Researcher: The target is a DUF2560 family protein from Morganellaceae: MSEVLTSDYIRAELYGITGYDNTAARKAIEFVNDEPRKFDLFKRLWPKNPNQAPMVQAETVITKVKEAEALLFEPITKATK

The starting nanobody is: QVQLAESGGGLVQAGGSLRLSCAASGRSIRDLPLGWFRQAPGKERDFVAGIKWGGYRTYYADSVKGRFTITRDNYKNTLYLQMDSLKPEDTAVYYCKGVDIDEDSLEPYEVWGQGTLVTVSS

Modeller: All structures and binding outcomes here are computed predictions, unconfirmed by measurement.

Researcher: Numbering each chain sequentially, would the binder changes R30A and V99Y be a gain or a loss?

Modeller: A large predicted loss, so the parent sequence stays. R30A removes a CDR1 positive charge near target R37, while V99 in CDR3 originally rests against target A68, L71 and L72. Tyrosine may crowd that patch, but the mutant cannot be placed reliably, and neither change is isolated.

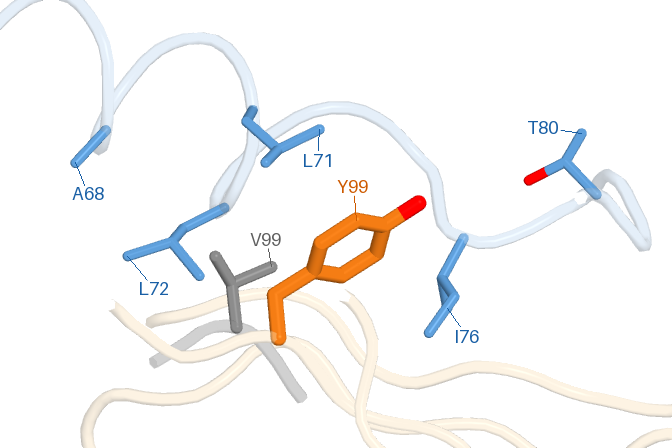
V99Y near target A68, L71 and L72, with the old side chain gray, the new one orange and target residues blue. The close-ups each come from a single predicted structure, whose polar contacts are dashed; the text counts only contacts that most of the models share.

Researcher: Would you keep or drop R30G with W53F?

Modeller: Keep it as the parent sequence; predicted binding improves. Glycine removes the like charge beside target R37. In CDR2, phenylalanine retains tryptophan's contacts with target L41, V65 and E69, adding A68 and a backbone hydrogen bond to E69. Less repulsion, a better-fitting ring or both could be responsible.

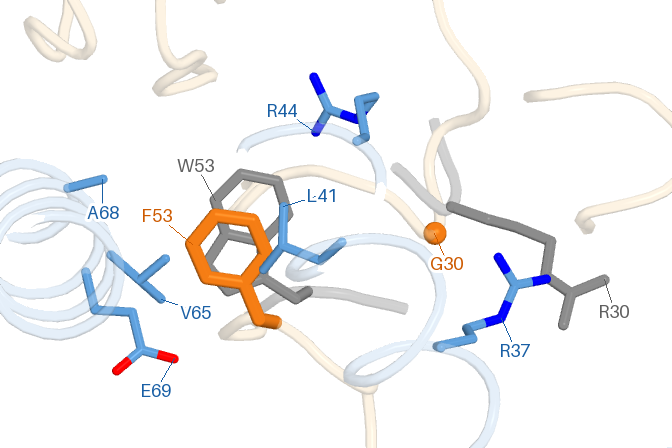
W53F and R30G with target R37, L41, V65, A68 and E69.

Researcher: Tell me if P33A compromises binding.

Modeller: It is predicted to strengthen it, and joins the parent sequence. This CDR1 alanine keeps proline's contact with target L72 but loses E69, and binder F37 loses its contact with L72. The contacts don't explain the gain.

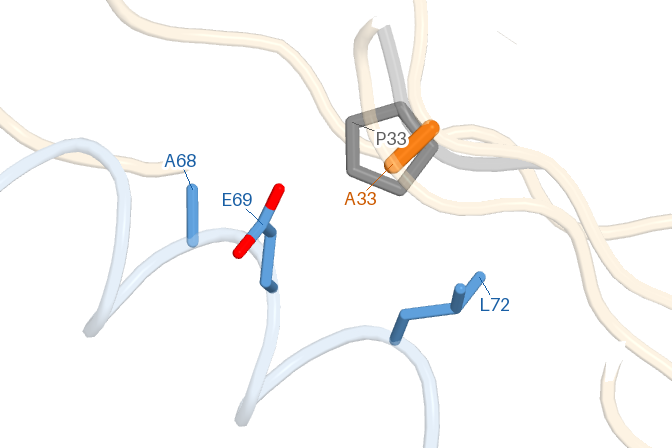
P33A beside target A68, E69 and L72.

Researcher: How does L34N alter recognition of the target?

Modeller: Predicted recognition is about the same, so leucine stays. Either CDR1 residue only grazes target L72. Binder K97 loses its hydrogen bond to that residue's backbone without evident cost.

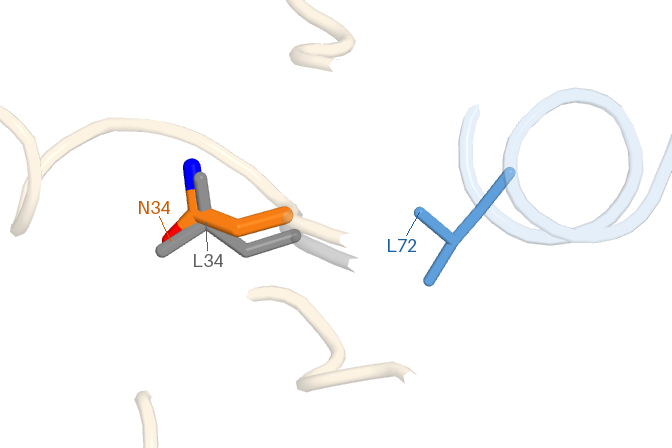
L34N beside target L72.

Researcher: Summarise the binding consequence of S105T.

Modeller: Essentially unaltered binding is expected, and serine stays. Neither side chain at this CDR3 position holds a lasting target contact, so the extra methyl group probably has little to act on.

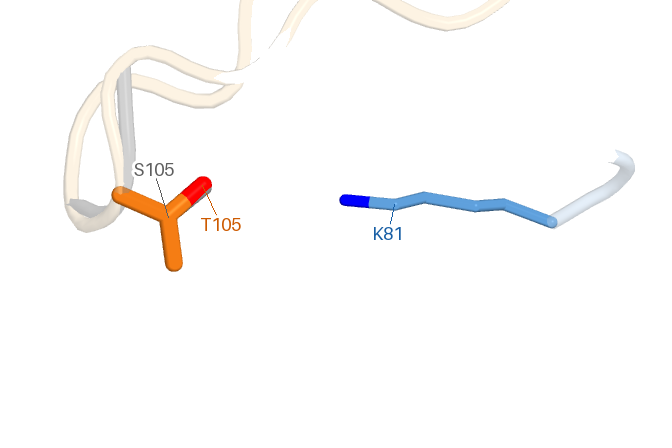
S105T with target K81.

Researcher: Would D31Q with T58I be a gain or a loss?

Modeller: A predicted gain, and both enter the parent sequence. In CDR1, aspartate only brushes target R37 and R44. The longer, neutral glutamine lies against target D40 and R44, hydrogen bonding to R44 and the D40 backbone. Binder R57 also gains a salt bridge to target E69, though it nears the like-charged K38, and binder I101 gains a backbone hydrogen bond to target R44. Position 58 in CDR2 makes no steady contact, but an indirect contribution remains possible.

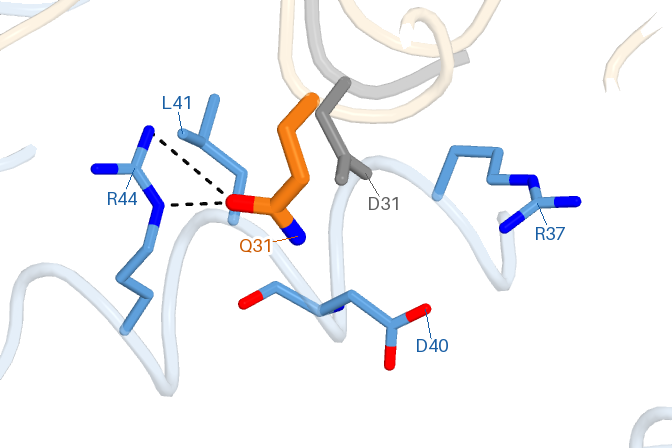
D31Q with target R37, D40, L41 and R44.

Researcher: Would you keep or drop F53L with G54R?

Modeller: Drop it; predicted binding suffers badly. Leucine retains only target L41 from the ring's contacts. Glycine lies lightly against target E35, R37 and K38, whereas arginine finds no stable partner, perhaps deterred by the positive charges. Binder R57 also loses its bridge to target E69.

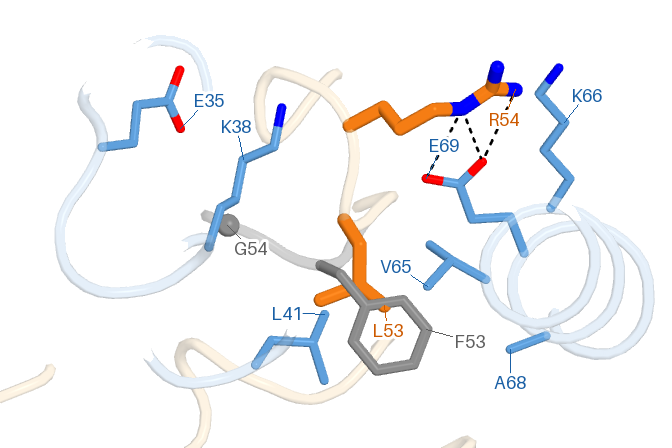
F53L and G54R with target E35, K38, L41, V65 and E69.

Researcher: Does F53L with K97G compromise binding?

Modeller: Yes, severely in the prediction, so neither is kept. Leucine preserves most of the ring's contacts here, losing target A68. In CDR3, glycine removes lysine's hydrogen bonds to the backbone of target L71, L72 and E74. An amino group suits the exposed carbonyls at a helix end, so losing it plausibly adds to the damage.

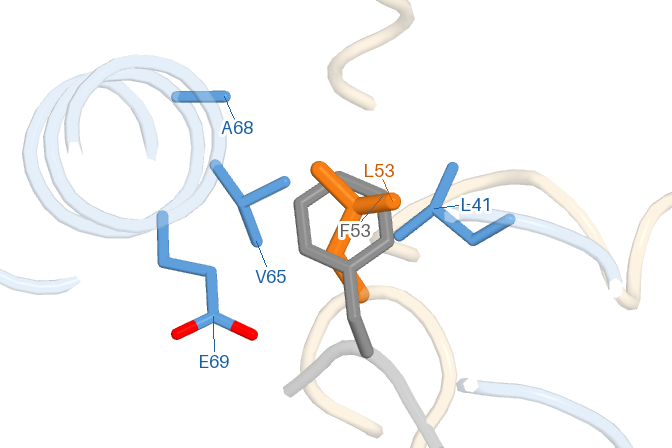
F53L with target L41, V65, A68 and E69.

Researcher: How do G30Y and E107R alter recognition?

Modeller: Modelled recognition hardly shifts, and the parent sequence stays. Tyrosine settles against target R37, which glycine only skims, while arginine in CDR3 forfeits glutamate's salt bridge to target K64. The effects may cancel, or both may be small.

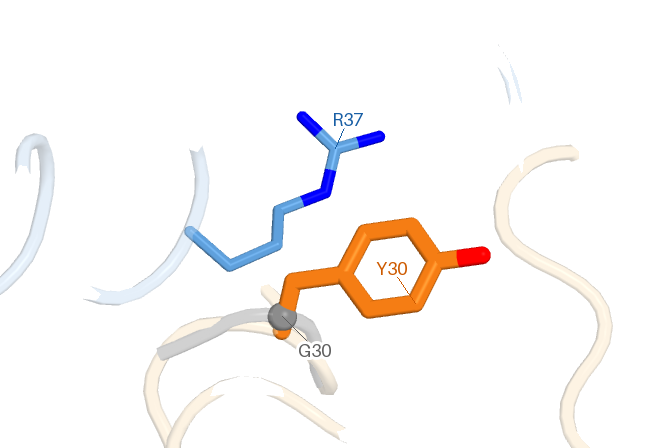
G30Y beside target R37.

Researcher: Summarise what Y56L does to binding.

Modeller: Predicted binding is about level, so tyrosine stays. Both CDR2 side chains lean on target E35, suggesting this contact needs neither a ring nor a hydroxyl.

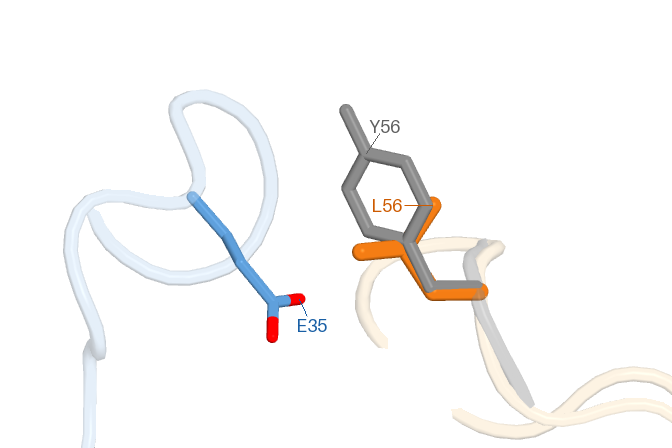
Y56L beside target E35.

Researcher: Is G54S with Y109F a gain or a loss?

Modeller: A predicted loss, so neither is kept. Serine contacts target K38 more fully than glycine, but binder Q31 loses its hydrogen bond to target R44, and binder R57 its bridge to target E69. Position 109 in CDR3 grazes target L71 either way. A side chain at 54 may shift neighbouring loops, though this mutant doesn't isolate that.

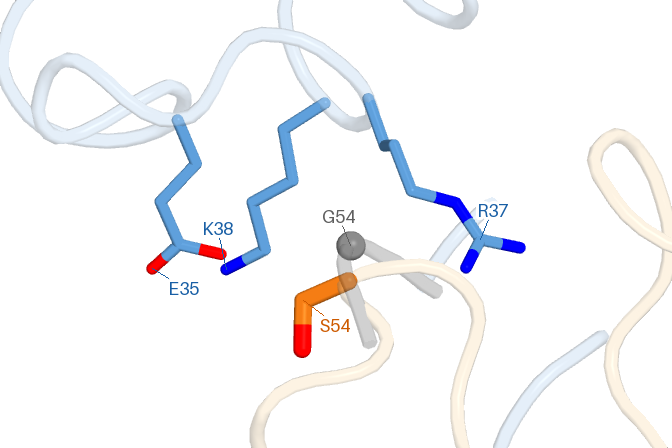
G54S with target E35, R37 and K38.

Researcher: Would you keep or drop F53R with D100F?

Modeller: Drop it; binding is expected to suffer greatly. The changes replace a ring facing target L41, V65 and A68 with a charged group, and remove a CDR3 salt bridge to target R44. Either could hurt, but no dependable structure shows the new contacts.

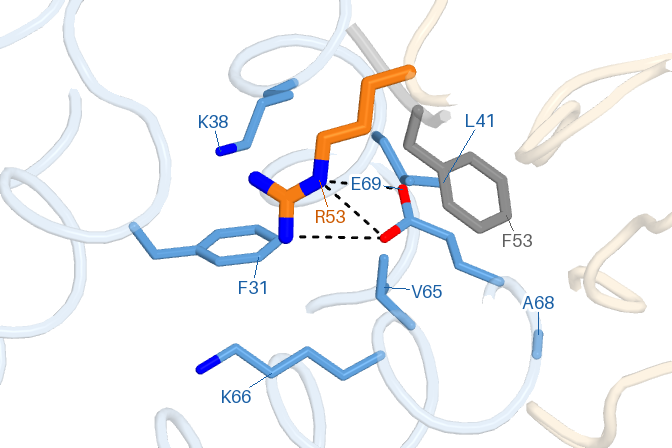
F53R with target L41, V65, A68 and E69.

Researcher: Tell me if L34F with G54L compromises binding.

Modeller: Yes, predicted binding weakens, so the parent sequence stays. Position 34 still only skims target L72. Leucine at 54 presses on target K38, L41 and E69, but binder F53 loses target V65, and binder R27 and Q31 stop packing against target R44. The added bulk may displace more useful contacts.

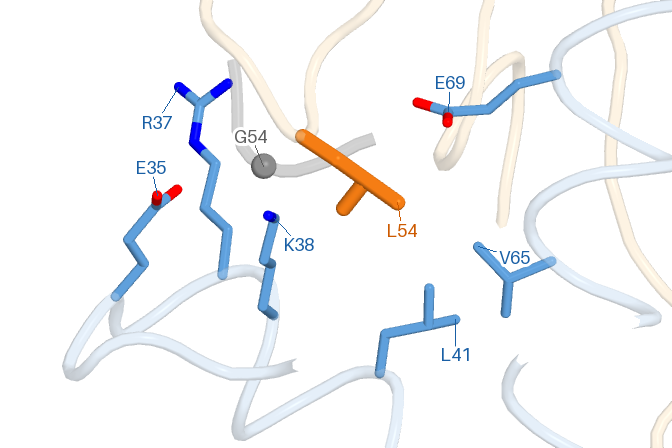
G54L with target K38, L41, V65 and E69.

Researcher: How do G30S and I101F alter recognition?

Modeller: Predicted recognition worsens, and both are dropped. Serine, like glycine, hardly reaches target R37. In CDR3, phenylalanine keeps isoleucine's contacts with target L45, V65 and A68 and adds L41 and K64, yet binder Q31 and E103 lose their packing against target R44. The ring may be too large to leave its neighbours undisturbed.

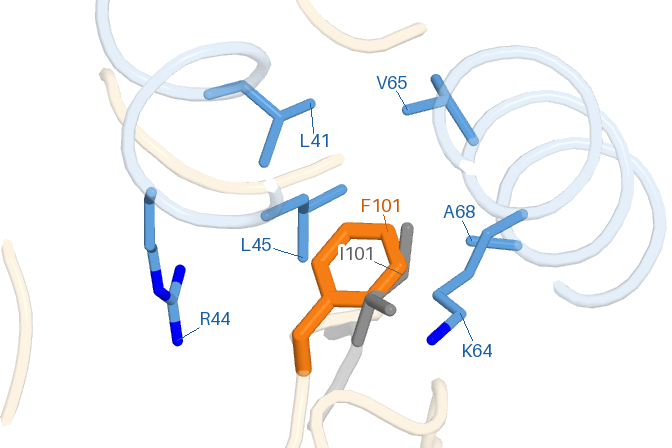
I101F with target L41, R44, L45, K64, V65 and A68.

Researcher: Summarise the consequence of F53L with E110R.

Modeller: Reduced binding is predicted, so neither carries forward. Leucine loses target A68 and the backbone hydrogen bond to target E69. In CDR3, arginine exchanges glutamate's contacts with target L71 and T77, including a hydrogen bond, for a salt bridge to target E74. That bridge apparently cannot cover the combined losses.

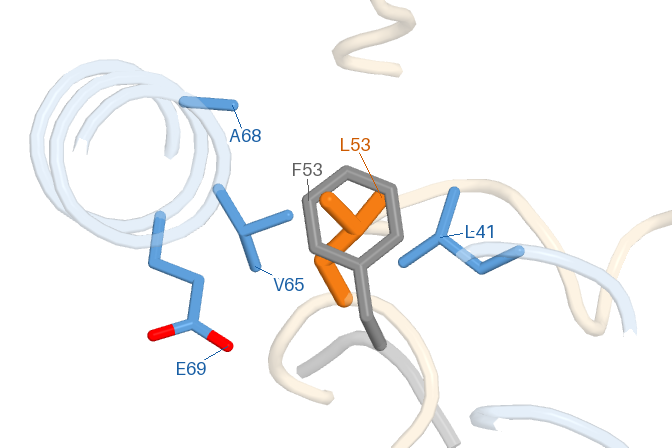
F53L beside target L41, V65, A68 and E69.

Researcher: Would G30S with E103P be a gain or a loss?

Modeller: A computed loss, leaving the parent sequence in place. Serine rests on target R37 here, but proline in CDR3 gives up glutamate's packing and salt bridge with target R44. Binder Q31 also loses its hydrogen bond there, so a disrupted network around that arginine is a plausible cause.

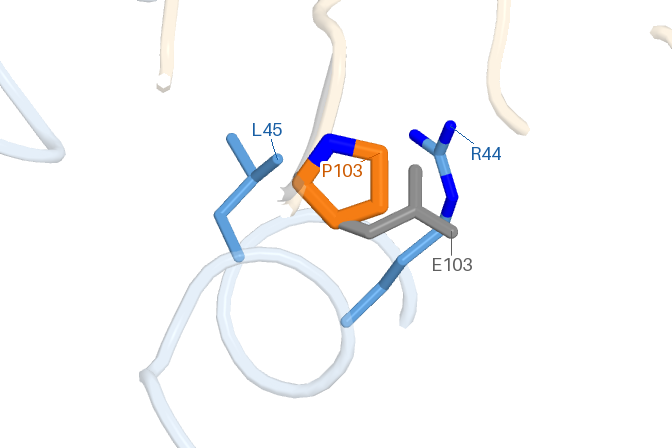
E103P with target R44 and L45.

Researcher: Would you keep or drop G30R with Q31D?

Modeller: Drop it; predicted binding suffers. Both restore starting residues. Arginine contacts target R37 but brings like charges together again. Aspartate forms a salt bridge to target R44, at the expense of glutamine's packing and hydrogen bonds with target D40 and R44.

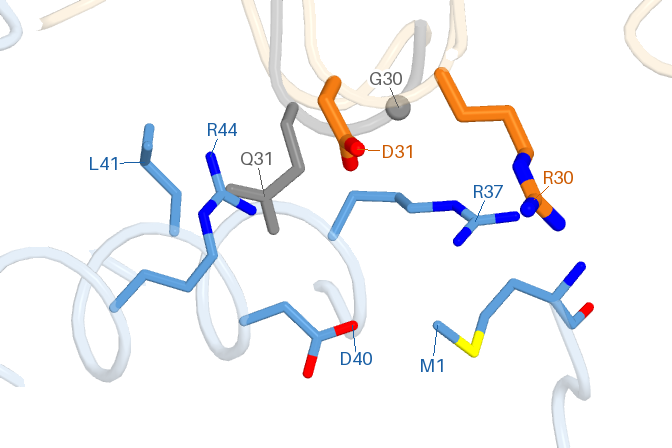
Q31D and G30R with target R37, D40 and R44.

Researcher: Does R27K with F53L compromise binding?

Modeller: Yes, modelled binding weakens, and neither is kept. In CDR1, lysine keeps the like charge near target R44 but loses arginine's packing against it. Leucine holds only target L41, losing V65, A68 and E69, perhaps because it cannot span the patch as a ring does.

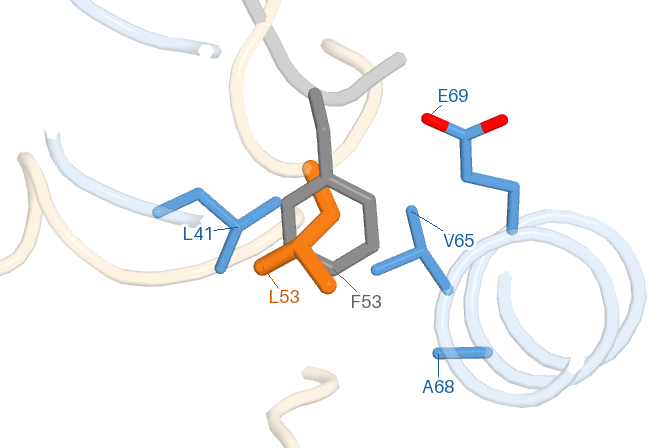
F53L near target L41, V65, A68 and E69.

Researcher: Which design is best overall?

Modeller: The one carrying R30G, D31Q, P33A, W53F and T58I, with a confidently modelled interface and far better predicted binding than the start: QVQLAESGGGLVQAGGSLRLSCAASGRSIGQLALGWFRQAPGKERDFVAGIKFGGYRIYYADSVKGRFTITRDNYKNTLYLQMDSLKPEDTAVYYCKGVDIDEDSLEPYEVWGQGTLVTVSS

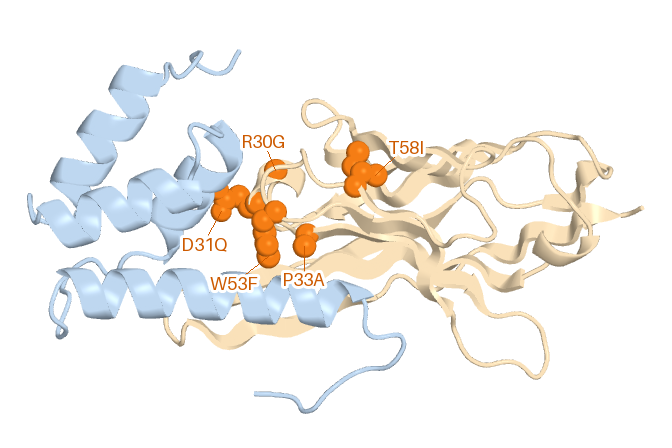
The final complex, with the target pale blue, the binder pale orange and side chains that differ from the start as orange spheres.

Researcher: What does this target want from a binder?

Modeller: The predictions favor well-fitted hydrophobic side chains, with binder F53, V99, I101 and A33 covering target L41, L45, V65, A68, L71 and L72, and binder F37, F47 and Y59 surrounding target F73. Around that core they favor polar partners: binder Q31, D100 and E103 for target R44, binder K97 for the backbone at the helix end, and binder R57 for target E69.

They also favor glycine at binder position 54 and an uncharged residue at 30. Leucine or arginine at 53, aromatic bulk at 99 or 101, and removal of the charges at 97, 100 or 103 all look worth avoiding, although these preferences rest on paired changes. Added contacts bring no assured gain in predicted binding when existing ones are lost.